Designing a minibinder against GreA

The surface covered by this binder combines helices, strands and loops, with charged, polar and nonpolar side chains lying close together. It belongs to the bacterial transcription elongation factor GreA. All the structures and binding effects described here were computed, and none was measured.

Target sequence: MNDNTHYLTPEGKAKLEAELKHLKEDERKKISERLKQAISMGDLSENADYQKAKEDQGFLEGRIQEIEAILLHAEVIEAQVNYDEVAIGAKVTFKVADDPPQSYTLVDSNEANPSEGKISYRSPVGSALVGHQVGDRVKVVLPNQEIIELEILNIE

Starting binder, 88 residues: SPTEEERRRYLRELAEVIVEDLKEKYRELRRELGGGRGRRTRRKLLKKAVMAYLLSIDPEYMPRSPEEFEDYLERVARRVMEEVEAED

The starting binder had no reliably predicted position on GreA. It served as the initial reference, meaning the best design so far, from which each candidate was made and against which it was judged.

E5D and D21P, both in the binder's first helix, left the prediction about level. One shortened an acidic side chain and the other introduced proline, which tends to disrupt helices. The binder still could not be placed with confidence, so there were no contacts to interpret.

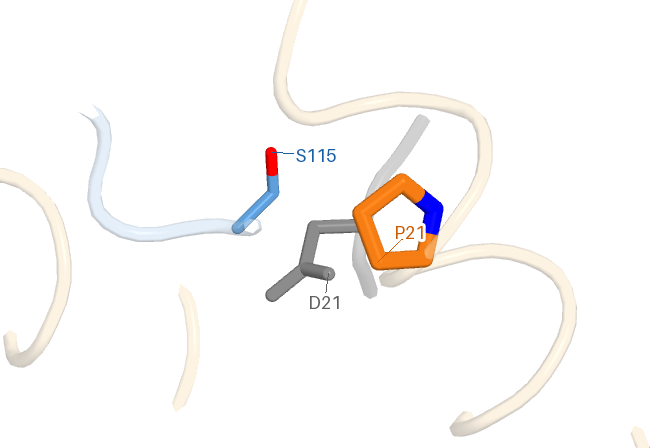
D21P near target Ser115, with the old side chain in gray, the new one in orange and the target in blue. These views use one predicted model apiece and draw its polar contacts as dashes; the text goes by what most predictions agree on, which may be fewer bonds.

P59V, in the loop after the second helix, and F69Y, in the third helix, were predicted to stabilize the complex greatly. The binder now had a defined position. Its Val59 made a backbone-to-backbone hydrogen bond with target Arg122 and lay against Ser123 and Pro124, while its Tyr69 rested on target Pro143 and Asn144. Unlike proline, valine has a backbone NH to donate, which may have helped the loop dock, although neither change was tested alone. This candidate became the reference.

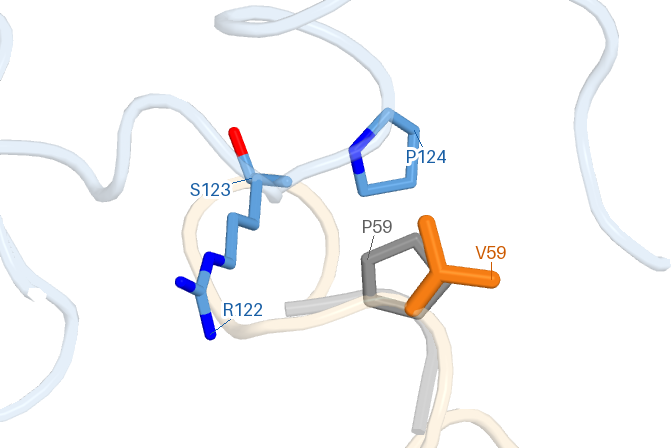
P59V with target Arg122, Ser123 and Pro124.

The loop changes D58T and V59Q scored far below the reference. Binder Asp58 had hydrogen-bonded to target Ser120 and leaned on Arg122, beside the backbone bond from binder Val59. With both replaced, the placement became uncertain, and either change could have been responsible.

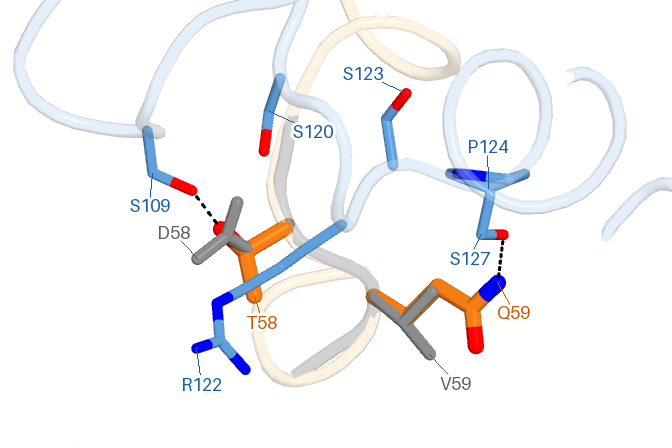
D58T and V59Q with target Ser120, Arg122, Ser123 and Pro124.

D58W alone was predicted to impair binding severely. Again no dependable binding position emerged. A bulky indole probably could not stand in for a small carboxylate that accepted a hydrogen bond beside a target arginine.

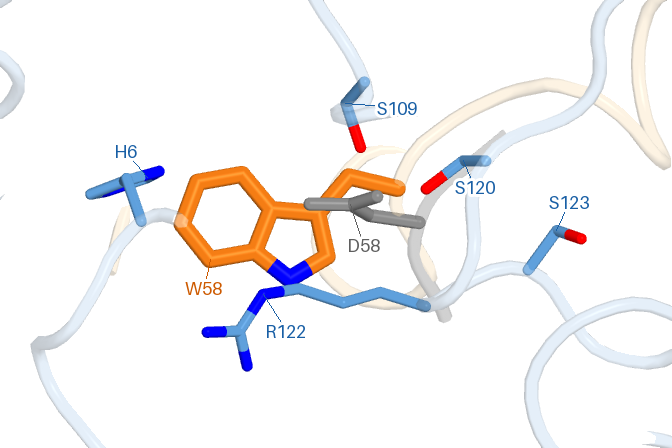
D58W with target Ser109, Ser120 and Arg122.

With D21M, in the first helix, the candidate came out about even. Binder Asp21 had only grazed target Ser115, and methionine only grazed target Asn113, so this position appeared to contribute little at that stage.

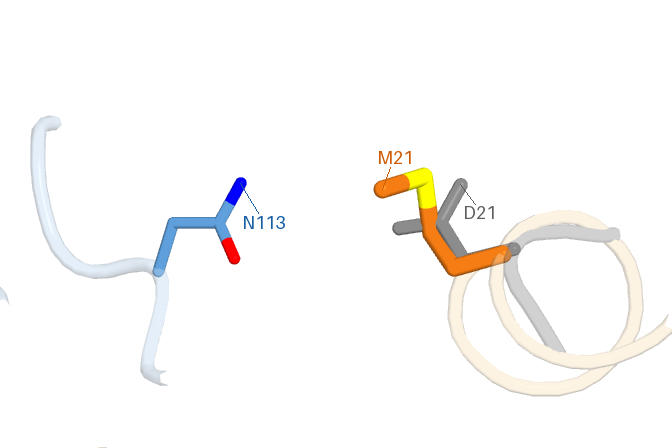
D21M near target Asn113, with the old binder overlaid on the new pose.

K48H and S56L, in the second helix, together made little difference to predicted binding. Histidine gave up the salt bridge from binder Lys48 to target Asp99. Leucine kept serine's contacts with target Pro114 and Ile119 and also reached Tyr104 and Val125, but binder positions 56 and 58 lost their hydrogen bonds to target Ser120. Added nonpolar contact may have offset lost polar bonds. The reference was unchanged.

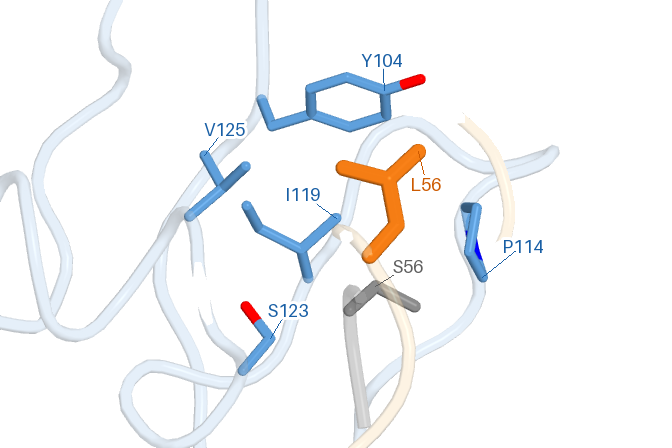
S56L with target Tyr104, Pro114, Ile119 and Val125.

E13R and A15R, in the first helix, came out ahead in the prediction. Binder Glu13 had made no lasting contact, whereas Arg13 formed a salt bridge with target Glu66. Binder position 15 stayed free of the target. Offering a positive charge to an acidic residue is the likelier explanation, though the changes were not separated. Both entered the reference.

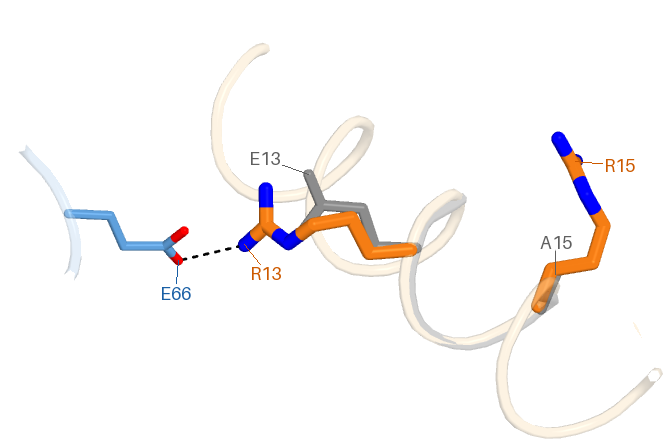
E13R and A15R with target Glu66, the old binder overlaid on the new pose.

M51F, in the second helix, scored on a par with the reference and was not kept. Neither methionine nor phenylalanine touched GreA consistently, so the ring apparently had nothing to engage.

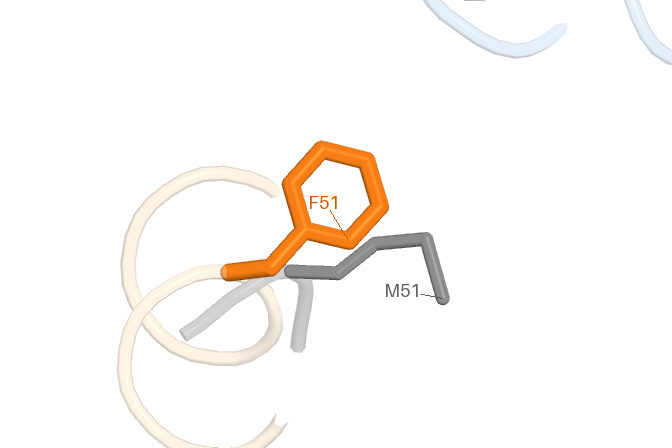
M51F, with no target residue near enough to draw.

R13P and D21N, in the first helix, were predicted to destabilize the complex strongly. Proline removed the salt bridge to target Glu66 and may also have distorted the helix. Asparagine hydrogen-bonded to target Ser115, where the reference's Asp21 had bonded to target Asn113. Proline seems the more damaging change, but the pair could not establish that.

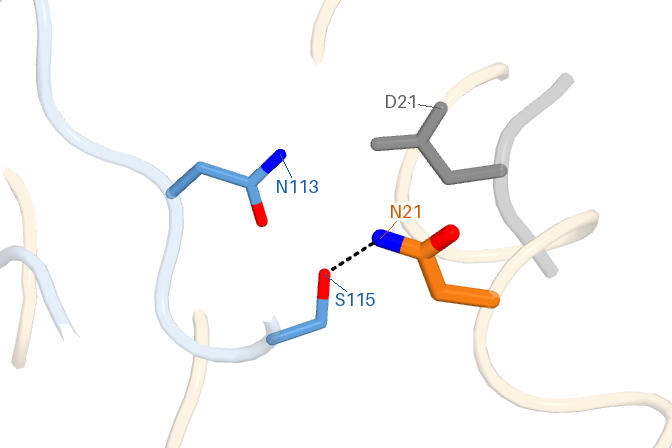
D21N with target Asn113 and Ser115.

A52Y in the second helix, combined with I57Y in the loop, came out behind in the prediction. Binder Ala52 had sat against target Pro114, a contact that tyrosine failed to keep. Binder Tyr57 met target Ala112 and Pro114, where isoleucine had merely skimmed the surface, and binder Asp21 lost its bond to target Asn113. The large rings may have disturbed the fit.

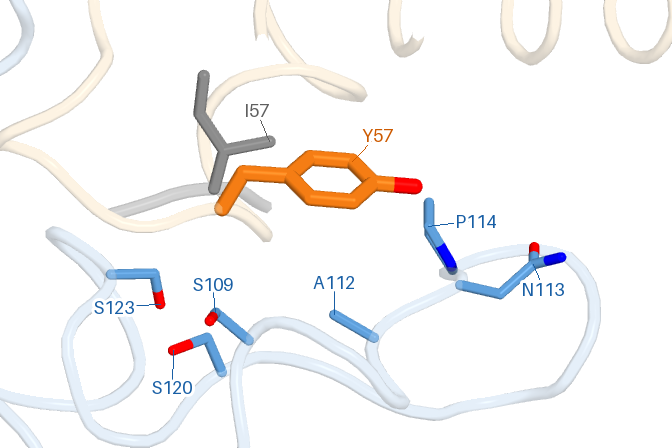
I57Y with target Ala112, Asn113 and Pro114.

The candidate carrying D21A and D58S scored below the reference. In the first helix, alanine could not keep the hydrogen bond to target Asn113. In the loop, serine retained a backbone hydrogen bond to target Ser109 but lost aspartate's contacts with Ser120 and Arg122. Being small and polar seemed insufficient at binder position 58, though both changes may have contributed.

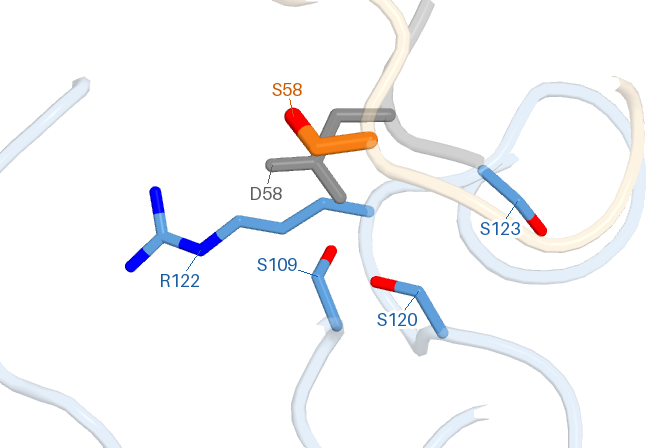
D58S with target Ser109, Ser120 and Arg122.

S56L, now on its own, was predicted to impair binding sharply. Leucine again reached target Tyr104 and Val125, and binder Asp58 again lost its bond to target Ser120, although the backbone bond from binder position 56 survived. The same change had been tolerated alongside K48H in an earlier reference. Its cost apparently depended on the surrounding sequence, in a way the contacts did not clearly explain.

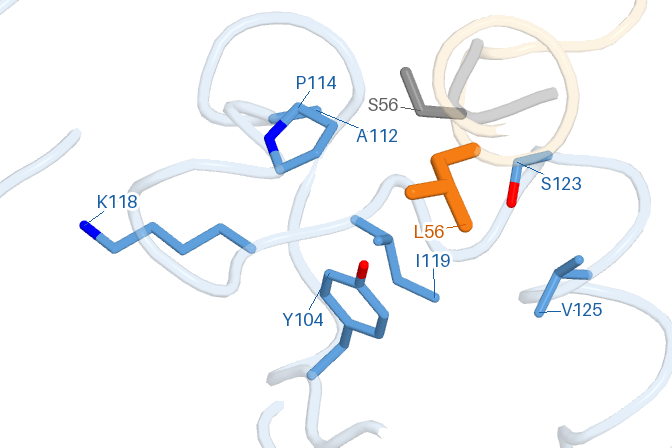
S56L among target Tyr104, Pro114, Ile119 and Val125.

Pairing R13V in the first helix with D58L in the loop put the candidate far behind in the prediction. Nonpolar side chains replaced the binder's partners for target Glu66 and Ser120, and the complex could no longer be modelled reliably. The result matched the other replacements of binder Asp58, without isolating either change.

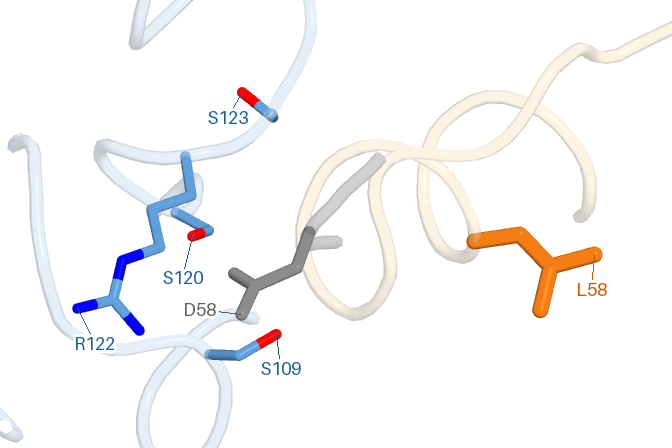
D58L with target Ser109, Ser120 and Arg122.

A52I, in the second helix, was predicted to destabilize the complex greatly. Isoleucine touched target Pro114 just as alanine had, and binder Leu55 and Tyr69 even gained contacts, so the contacts do not account for the loss. A larger side chain may simply fit poorly here, which would agree with the earlier tyrosine candidate.

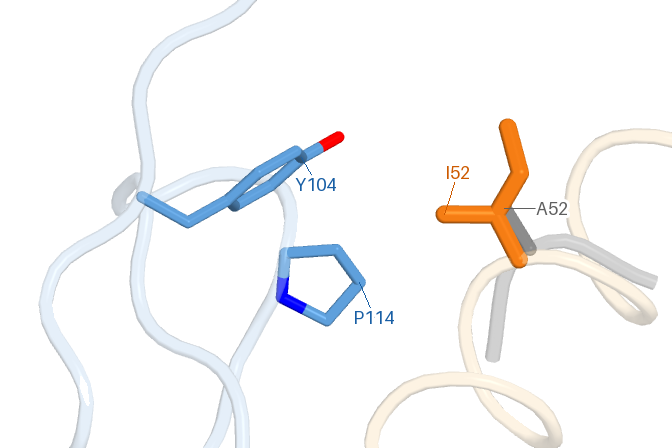
A52I with target Tyr104 and Pro114.

D21H in the first helix and I57M in the loop together scored below the reference. Histidine only brushed target Asn113, to which aspartate had hydrogen-bonded, while methionine settled against target Ala112. As with tyrosine, closer contact from binder position 57 brought no net benefit in a paired change.

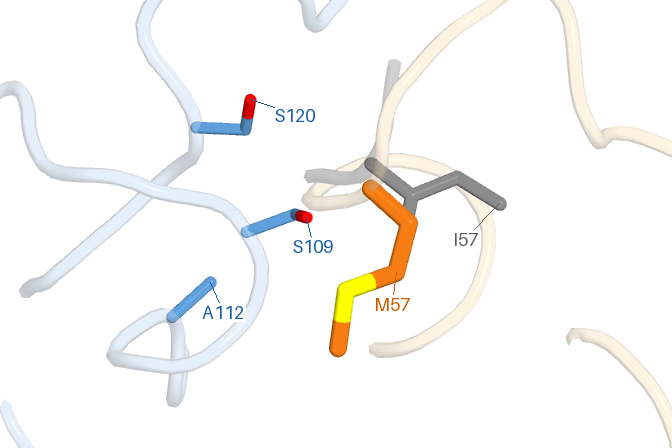
I57M with target Ser109, Ala112 and Ser120.

For S56M, at the end of the second helix, the prediction was a large impairment of binding. Like leucine, methionine extended to target Tyr104 and Val125, while binder Asp58 lost its bond to target Ser120 and binder Asp21 switched from target Asn113 to Ser115. In this reference, extra bulk seemed to displace neighboring polar contacts.

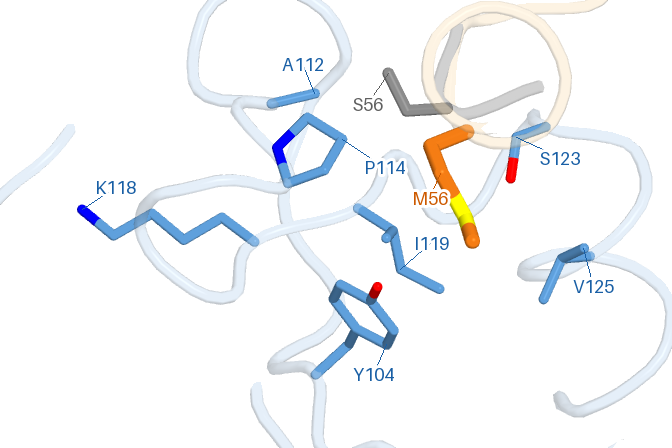
S56M with target Tyr104, Pro114, Ile119 and Val125.

Y53N, in the second helix, was predicted to improve binding. Binder Tyr53 had hydrogen-bonded to target Asn113 and rested on Pro114, whereas asparagine made no persistent contact. The binder shifted, however. Its Val17 met target Asn113, its Asp21 left that residue to bond with the backbone of target Ser115, and its Leu54 gained a backbone hydrogen bond to target Ser123. Removing the ring may have allowed a better overall seating, despite some lost contacts. The change was kept.

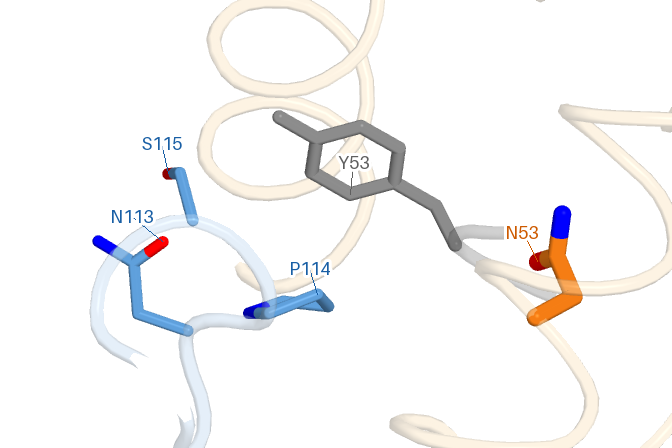
Y53N with target Asn113, Pro114 and Ser115.

That candidate was the best overall. Carrying E13R, A15R, Y53N, P59V and F69Y, it scored far above the start and had a confidently predicted interface.

Final binder: SPTEEERRRYLRRLREVIVEDLKEKYRELRRELGGGRGRRTRRKLLKKAVMANLLSIDVEYMPRSPEEYEDYLERVARRVMEEVEAED

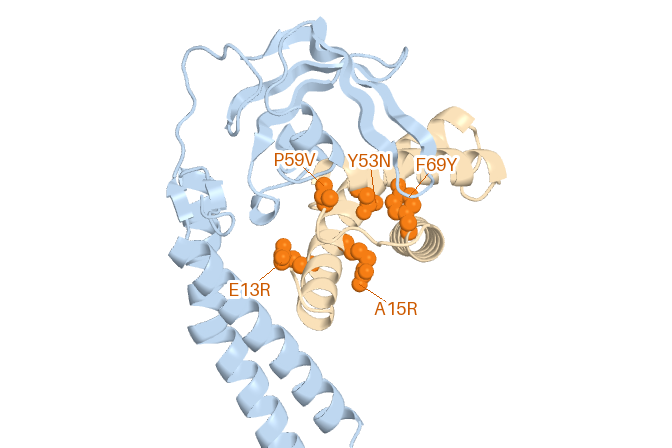
The final complex, with GreA in pale blue, the binder in pale orange and side chains that differ from the start as orange spheres.

The predictions favored a binder that gripped target Ser120 through Val125 with the end of its second helix and the following loop. Binder Leu54, Leu55 and Val59 combined backbone hydrogen bonds with nonpolar packing, together covering target Tyr104, Ile119, Pro124, Val125 and Leu142. Aspartate was preferred at binder position 58, where it bonded to target Ser109 and Ser120. Binder Met62 and Tyr69 lay against target Pro124 and Pro143, respectively.

Along the first helix, the predictions favored arginine near target Glu66. In the final model binder Arg9 held that salt bridge, while binder Arg13 hydrogen-bonded to target Asn110 despite the like charge of nearby Arg63. Binder Tyr10 and Asp21 supplied further hydrogen bonds.

Near target Pro114, the preference was for small side chains, namely binder Ala52, Asn53 and Ser56. The predictions argued against enlarging these or replacing binder Asp58 and, less certainly because the changes were paired, against proline at binder positions 13 and 59. Extra nonpolar contact was not favored when it came at the expense of the hydrogen bonds around target Ser120.